The target was a MobA/MobL family protein from Paracoccaceae.

Target sequence: MRNPAESQDEYEDEEGRIWPVVKLTPYDRRRIELRDLEAKRDAIQAKGELTAEDQTRLAVLAPLIDKAQKRFDREGQRALDDVSRKRRAIDEYRAGEGREVYNAKRRGVRDQPNADLSELTPDQKKQRELDQNADRKWMKRCRADNWPEARIQAELVVRIRSREAKRAAQVQVDEAEAEMRANPLYGLFG

Starting binder sequence: MSEREEKRRREALQGAAFIAIQLFPVLEEARELLDASEGDPELREALSRLIAAINEFIALVEERRR

Co-folded model of the target and the binder:
């Protein structure tokens, strides 16, 4: 039994160039499933005279085709909904400087600039390593799913930004709690 | 237009959208190659035409979604 991540991910052409093996996407899988059922229906309907058994088979196929059509339509609609969103995300990522400006506008919680890694505490260095390892594992999964590198890098930016925003919000909560506990009256009211 | 023809038209648009999604990484790679191919004007011209065609196609899909 082969590890899916190790097999079928790449092939080499006659000129030595390396190409990814294109795996079936959910869209492709649903299309094939629908088309196979439709072919069975069409083959039966192409007969000149239908037996009672043929009519029973058509009745069984009808709900299966309907279900397969709905699954395929969902994948198609997902693609339609995503086109503009993905164009915008990639354009923002490529514009580097626009990413910096966008982050500044969205900075509701002001972080200190991380200009010098030598100033990180041991806990901060450990968290940075954990984050880097998690990101590497996530990127490995994306590559196993045949995501192109450009897409992976764009989504990585979003992933990092979300994590940083969440932690900045938690720092604000922690600081507010620390101020409350440092209040000499804190224990008198609760 | 028959129900079958309407279904085919709808599915063609959905397929075009799926292709458009797959073309975003190709567009990024082509742009990077354009920046890296300053010494090969024939390649640069071909890449420019490719990039324009991809952008036009994506815009058409976005327009047809309405």
């Amino acid at each position: 039994m082969r590890n899916p991540a190790e097999s079928q991910d790449e092939y080499e052409d006659e000129e030595g160039r390396i190409w990814p093996v294109v795996k079936l996407t959910p869209y492709d899988r649903r299309r094939i499933e629908l088309r196979d059922l439709e072919a069975k229906r069409d083959a039966i309907q192409a007969k000149g005279e239908l037996t009672a058994e043929d009519q029973t088979r058509l009745a069984v196929l009808a709900p299966l085709i309907d279900k397969a059509q709905k699954r395929f339509d969902r994948e198609g609609q997902r693609a339609l909904d995503d086109v503009s969103r993905k164009r915008r995300a990639i354009d923002e990522y490529r514009a580097g400087e626009g990413r910096e400006v966008y982050n500044a506008k969205r900075r509701g919680v002001r972080d200190q600039p991380n200009a010098d890694l030598s100033e990180l505490t041991p806990d901060q260095k450990k968290q940075r390593e954990l984050d880097q390892n998690a990101d590497r594992k996530w990127m490995k999964r994306c590559r196993a799913d045949n995501w192109p590198e450009a897409r992976i890098q764009a989504e990585l930016v979003v992933r990092i930004r979300s994590r940083e925003a969440k932690r900045a919000a938690q720092v604000q909560v922690d600081e507010a709690e620390a101020e409350m506990r440092a209040n000499p009256l804190y224990g008198l009211f609760g | 237009m028959s129900e079958r023809e309407e279904k085919r038209r709808r599915e063609a648009l959905q397929g075009a959208a799926f292709i458009a999604i797959q073309l975003f990484p190709v567009l990024e790679e082509a742009r990077e190659l354009l920046d890296a191919s300053e010494g090969d004007p024939e390649l640069r011209e071909a890449l420019s035409r490719l990039i324009a065609a991809i952008n036009e196609f994506i815009a058409l899909v976005e327009e047809r979604r309405r």

Every structure and binding outcome described here was predicted by computer, and none was measured.

The first mutant made the binder replacements F18M, R31V and I58Q, a change that seemed to hurt predicted binding. Neither it nor the starting design could be placed reliably on the target, so no contacts explained the result. The starting design remained the template, the best design so far and the basis for the next mutant.

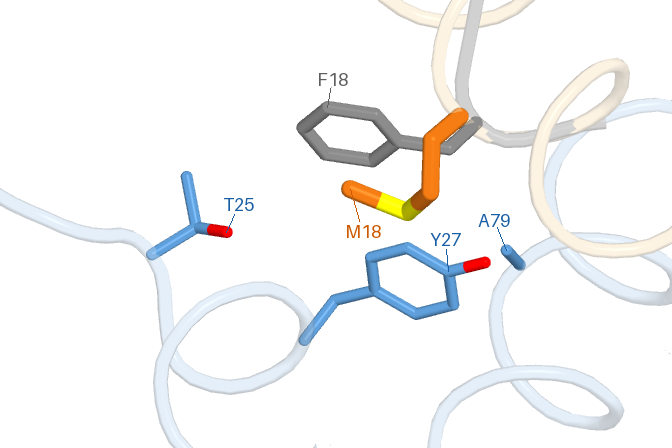
F18M near target T25, Y27 and A79, with the old binder overlaid on the new pose, the old side chain gray, the new one orange and target residues blue. These views use one predicted model apiece and draw its polar contacts as dashes; a bond that most other predictions lack is treated as absent in the text.

Next came Q14F and I21N, a pair predicted to bind far more tightly than the template. The binder now took a definite position. On its first helix, F14 lay against target Y27, F72, D73, G76 and L80, a largely aromatic and aliphatic patch that plausibly suited a ring better than a polar glutamine. Binder N21 rested against target D82 and hydrogen bonded to K86 and the backbone of A79 and V83, which an isoleucine side chain cannot do. The credit could not be divided, and both replacements were carried forward.

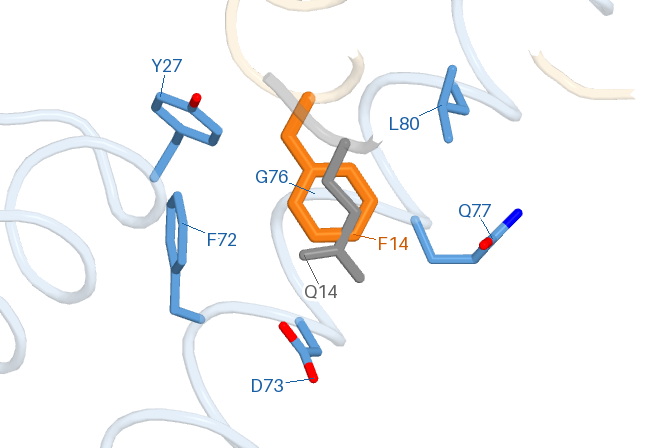
Q14F among target Y27, F72, D73, G76 and L80.

R10N with E62H likely disfavored complex formation, by a large predicted margin. Binder R10 had formed a salt bridge with target D73, while E62, on the second helix, had contacted target V83, S84 and R87 and hydrogen bonded to S84. The mutant had no dependable placement, perhaps because polar attachments on both helices were altered at once.

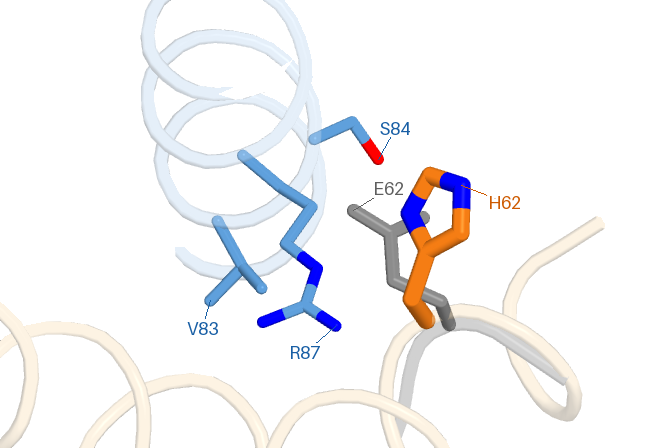
E62H overlaid on the earlier pose, beside target V83, S84 and R87.

Binding after F18H, E45R and N55D was predicted to be stronger. Binder H18 kept the phenylalanine's contact with target Y27 and added a hydrogen bond to D28, suggesting that a polar ring could serve both neighbors. Binder position 45 had no lasting contact in either form, and D55 gave up the asparagine's hydrogen bond to target R87, which binder F24 now touched. All three replacements entered the template, their separate effects unknown.

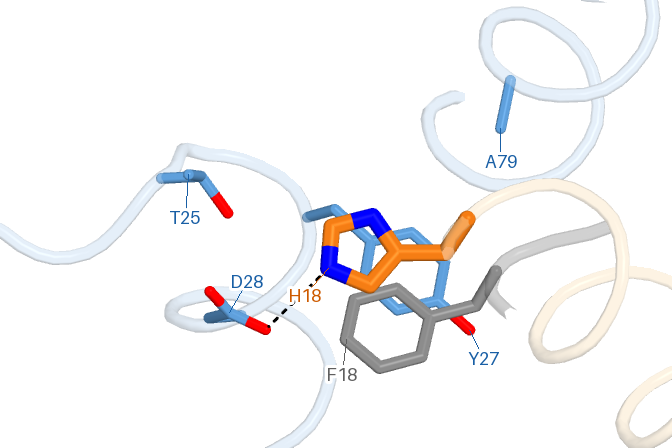
F18H beside target T25, Y27, D28 and A79.

The combined F14L, E28Q and E62R change seemed to hurt predicted binding badly. No reliable arrangement of the complex remained. Leucine removed the ring from the patch around target F72, and arginine put a positive charge where binder E62 had met target S84 and R87, possibly repelling the latter. Binder E28 had only grazed target I90. The template was kept.

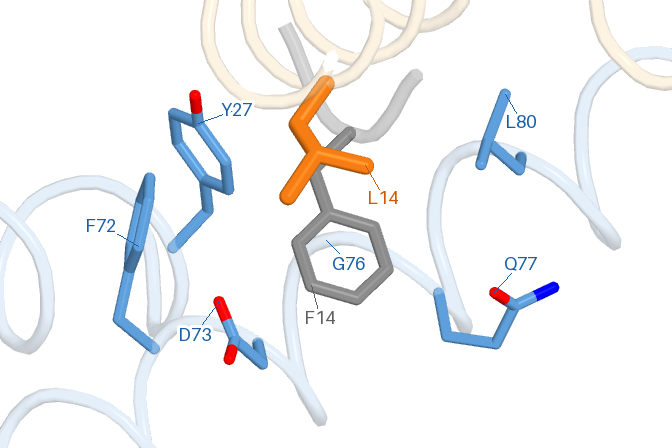
F14L among target Y27, F72, D73, G76 and L80.

The A20R and P25R mutant was predicted to bind far more loosely than the template. Binder A20 had sat just within reach of target V83, and P25 had had no regular partner. The mutant could not be positioned with confidence. A long, charged side chain may have fitted poorly beside that valine, although such sparse contacts left the cause open.

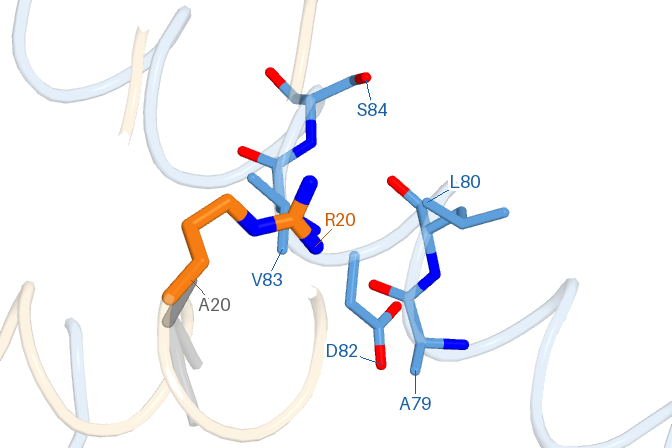
A20R overlaid on the earlier pose, near target A79, L80, D82 and V83.

R31M with V61I likely favored complex formation, according to the prediction. Binder R31 had held its positive charge close to target R94, whereas M31 nestled against Y93 and R94. Methionine plausibly relieved the repulsion while offering a flexible, nonpolar surface to the tyrosine ring and the arginine's carbon chain. Binder I61, like the valine before it, only brushed target L80 and V83. The contacts changed more at position 31, but neither replacement was tested alone, and both joined the template.

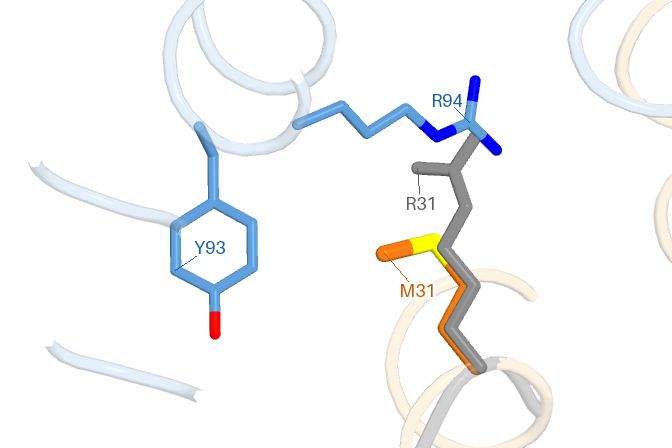
R31M beside target Y93 and R94, with the old binder overlaid on the new pose.

Modelled binding after A17I and E32H was much weaker. Binder I17 still met target A79 and L80, as alanine had, but H32 lost the glutamate's contact with target Y102. The binder shifted, parting its L13 from target L80 and breaking the hydrogen bond from its E11 to target Q69. New contacts from binder H18 to target T25 and binder N21 to target K86 evidently did not compensate. The bulkier residue at 17 may have pushed the helix out of place.

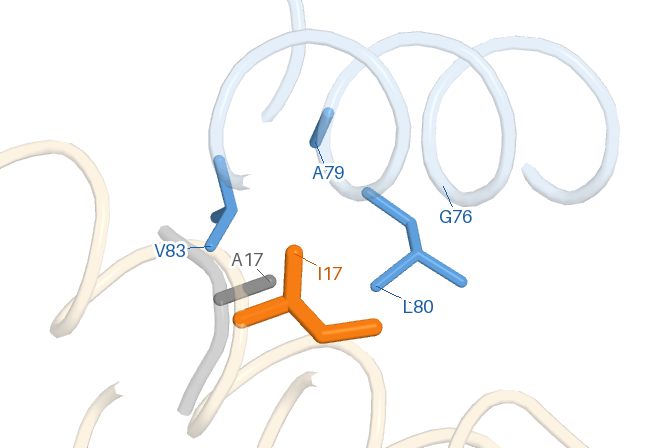
A17I near target G76, A79, L80 and V83, with the old binder overlaid on the new pose.

The A17V and M31Q change seemed to hurt greatly in the prediction. Binder V17 kept the contacts with target A79 and L80, while Q31 lost target Y93 and scarcely reached R94. Binder N21 again gained a hydrogen bond to target K86, and binder E11 let go of target Q69 and F72. Two mutants with branched residues at 17 had now fared similarly, suggesting little room there, though each carried a second replacement. Neither was kept.

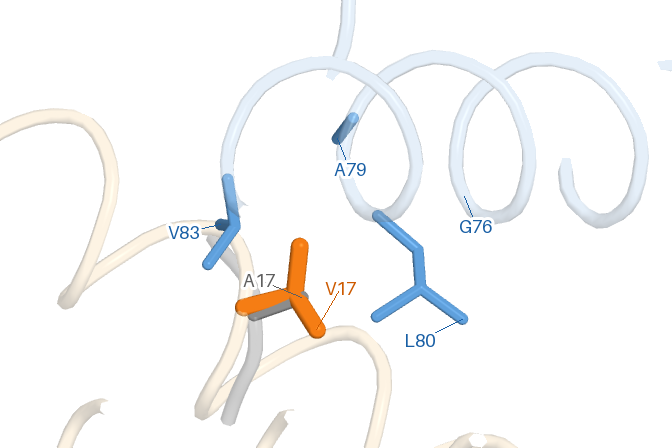
A17V near target G76, A79, L80 and V83.

With H18R and E62Q, predicted binding was probably indistinguishable from the template's. Binder R18 stayed against target Y27, formed a salt bridge with D28 and hydrogen bonded to T25, but the binder's G15 backbone lost its hydrogen bond to target Y27. Binder Q62 still touched target R87, without the glutamate's salt bridge to it or hydrogen bond to S84. Gains and losses may have cancelled, and the template stood.

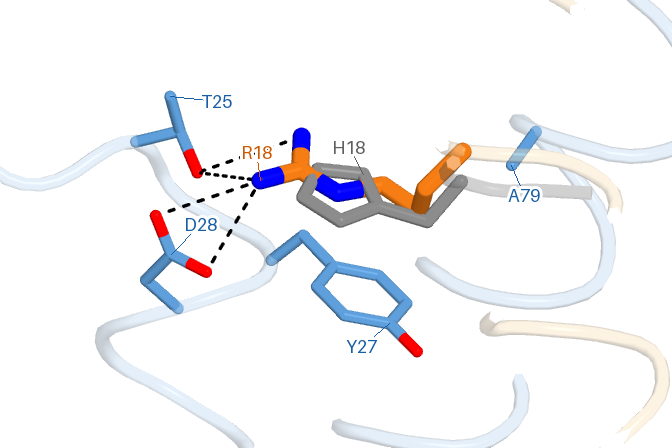
H18R beside target T25, Y27, D28 and A79.

E32Y with D55M likely left modelled complex formation unaffected. Binder position 32 exchanged target Y102 for R106, which also gained a salt bridge from binder E29. At binder position 55, a salt bridge with target R94 gave way to packing against R87 and I90. These looked like trades between comparable contacts, and neither replacement was retained.

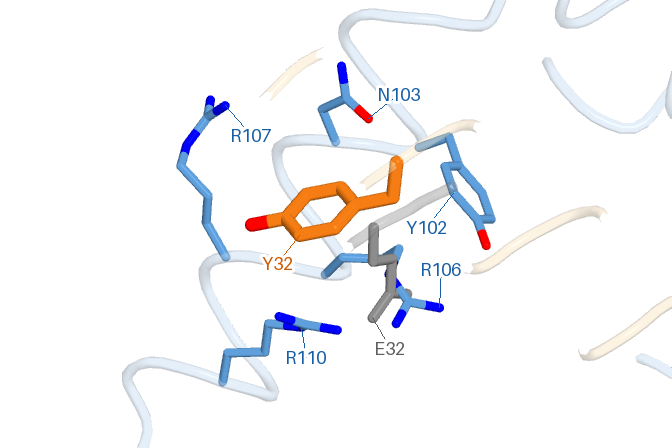
E32Y near target Y102, N103, R106, R107 and R110.

Binding after R10S, L13M and R65I was computed to be weaker. Binder S10 lost the salt bridge to target D73, and M13 met target L80 more lightly than leucine had. Binder R65 had formed a salt bridge with target D81 and hydrogen bonds to S84 and the L80 backbone, whereas isoleucine only packed against L80. Binder E62 also lost target S84, while binder K7 gained a hydrogen bond to target Q69. The net loss of polar contacts was a plausible cause, and the mutant was set aside.

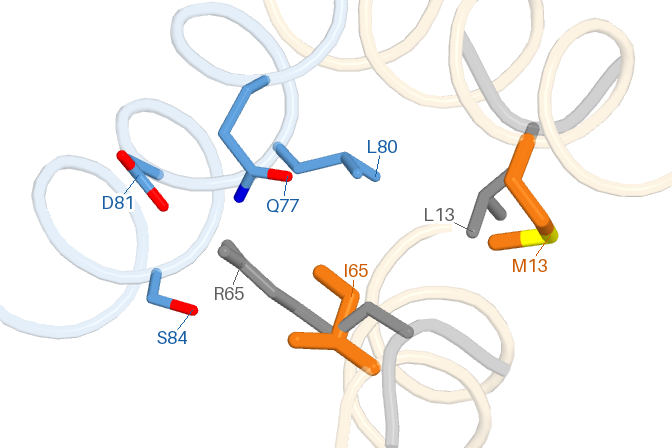
R65I and L13M beside target Q77, L80, D81 and S84.

The E32S and A36S change seemed to do nothing to predicted binding. Binder S32 gave up the contact with target Y102, and position 36 had no consistent partner before or after. The Y102 contact therefore appeared dispensable. The template did not change.

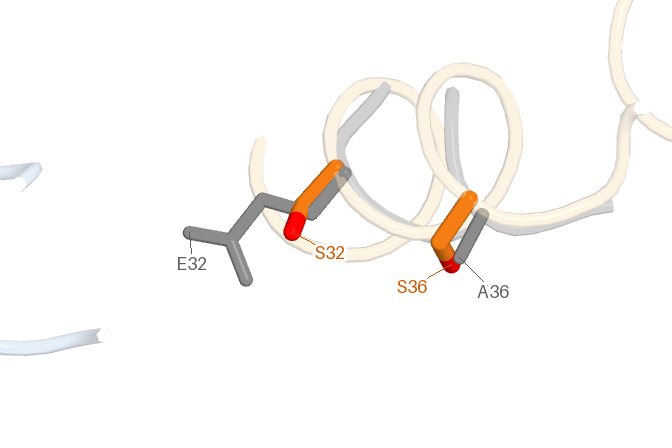
E32S and A36S, with the old binder overlaid on the new pose and no target residue near enough to draw.

The A59N and R65M mutant was expected to bind about as tightly as the template, which stayed in place. Binder N59 hydrogen bonded to target R87, which alanine had hardly reached. Binder M65 kept the packing against target L80 but none of the arginine's polar contacts, the binder shifted, and its E62 lost target S84. Either the new bond compensated, or the arginine's network mattered less than it appeared to.

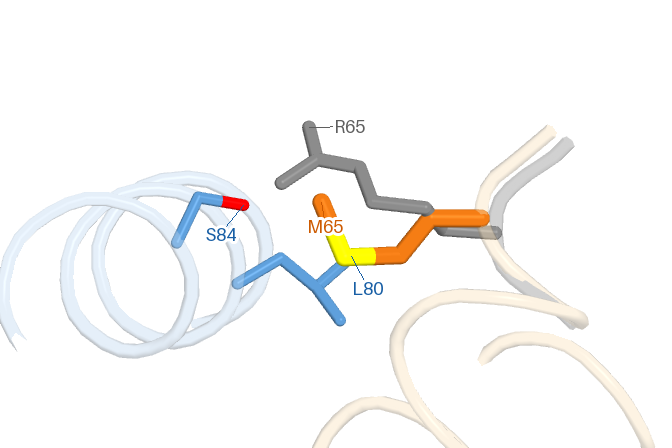
R65M beside target L80 and S84, with the old binder overlaid on the new pose.

F14Y, F24V and A36S together likely made no difference to predicted complex formation. Binder Y14 preserved all the phenylalanine's contacts and added a hydrogen bond to target D73. The smaller binder V24 held on to target K86 and I90 but lost V83 and R87, and binder S36 remained without a partner. Tyrosine seemed acceptable at 14, though any benefit could have been masked by the thinner packing at 24. None was carried forward.

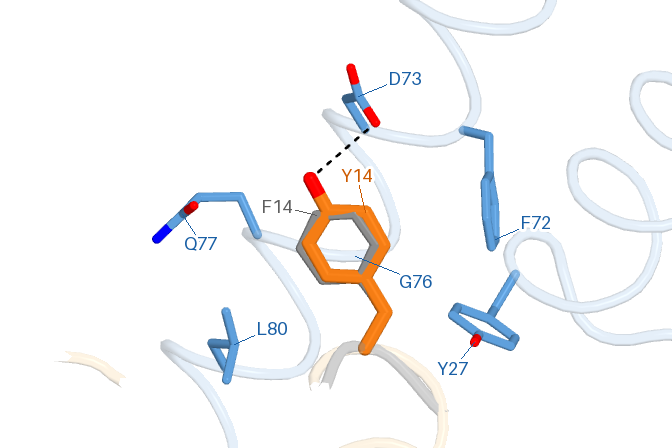
F14Y among target Y27, F72, D73 and L80, with the old binder overlaid on the new pose.

Predicted binding after E32R and D35E was about the same. Binder R32 lost target Y102, while E35, one carbon longer than the unengaged aspartate, hydrogen bonded to target Y93. An extra bond at this edge of the interface brought no evident advantage, and the template was retained.

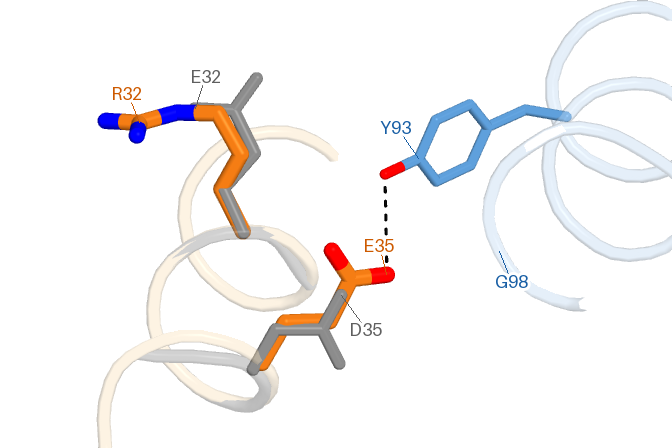
D35E and E32R with target Y93 and G98, the old binder overlaid on the new pose.

The E11D, F14N and R45A change seemed to hurt modelled binding. The shorter binder D11 kept target Q69 and F72 but lost the salt bridge to R35. Binder N14 touched target F72 and G76 and hydrogen bonded to D73, yet no longer spanned the patch to Y27 and L80. Hydrogen bonds from binder G15, H18 and R65 also disappeared, while position 45 stayed out of contact. Shorter side chains at 11 and 14 probably seated the helix less well, and the mutant was dropped.

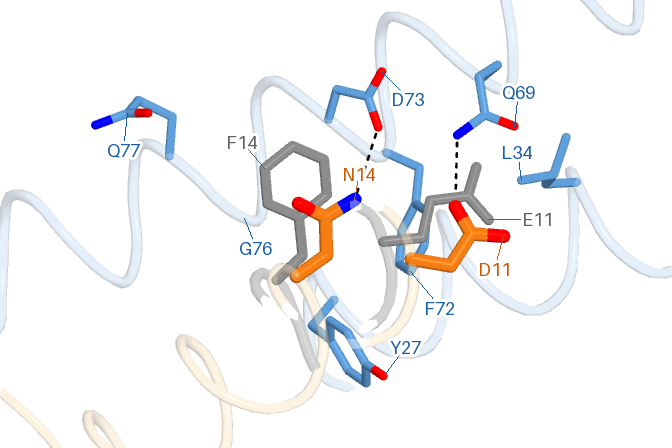
F14N and E11D near target Y27, Q69, F72, D73 and G76.

The A20E and L34F mutant was predicted to bind much more loosely than the template. Binder E20 pressed against target V83, which alanine had only skimmed, and position 34 had no stable contact in either form. The binder moved, and its L13, I58 and E62 lost contacts with target L80, R87 and S84, respectively, although its D35 gained a hydrogen bond to target Y93. As with arginine earlier, a large, charged residue at 20 may have disturbed the fit, but neither was tried alone.

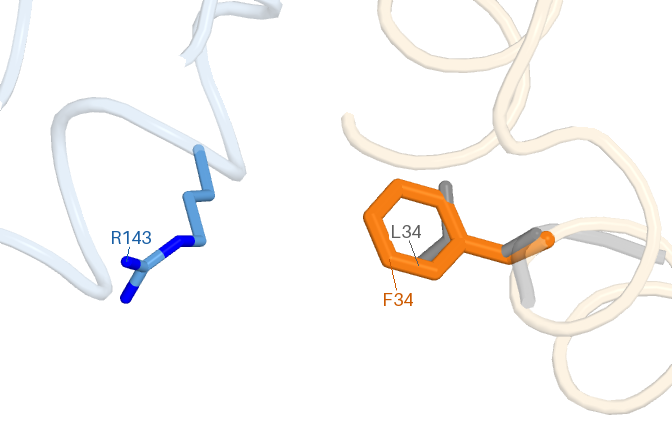
L34F with target R143, the old binder overlaid on the new pose.

The best design overall was the template carrying Q14F, F18H, I21N, R31M, E45R, N55D and V61I. It was predicted to bind far better than the start, with a confidently modelled interface.

Final binder sequence: MSEREEKRRREALFGAAHIANQLFPVLEEAMELLDASEGDPELRRALSRLIAAIDEFIALIEERRR

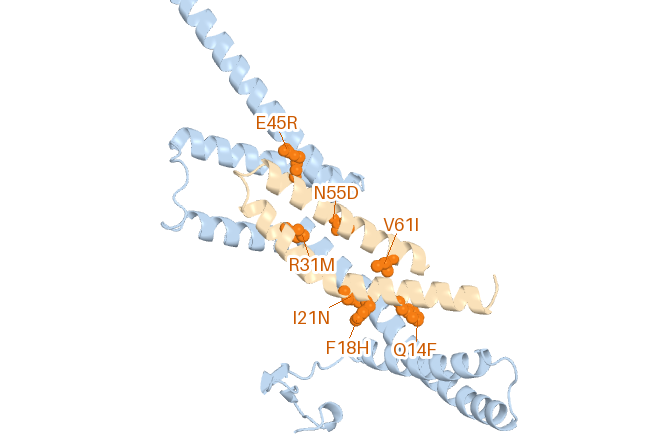
The final complex, with the target pale blue, the binder pale orange and side chains that differ from the start as orange spheres.

Against this target, the predictions favored a first helix with an aromatic residue at binder position 14, phenylalanine or apparently tyrosine, spanning target Y27, F72 and L80. They favored asparagine at 21 for hydrogen bonds to the target backbone, and histidine or arginine at 18 to engage target Y27 and D28 together. Farther along, binder F24 covered target V83 through I90, and methionine at 31 suited target Y93 and R94 better than arginine or glutamine appeared to.

Complementary charges surrounded this packing. Binder K7, R10 and E11 paired with target E38, D73 and R35, and on the second helix binder D55, E62 and R65 paired with target R94, R87 and D81. Those last three pairs could each be lost when other contacts were gained, and binder position 32 accepted several kinds of side chain.

The predictions disfavored mutants that enlarged the binder's alanines at 17 or 20, removed the ring at 14, shortened R10, or put histidine or arginine at 62. Because every replacement came with others, these preferences remained inferences, pointing toward small residues where the binder approached target A79, L80 and V83, with broad packing and matched polar groups on either side.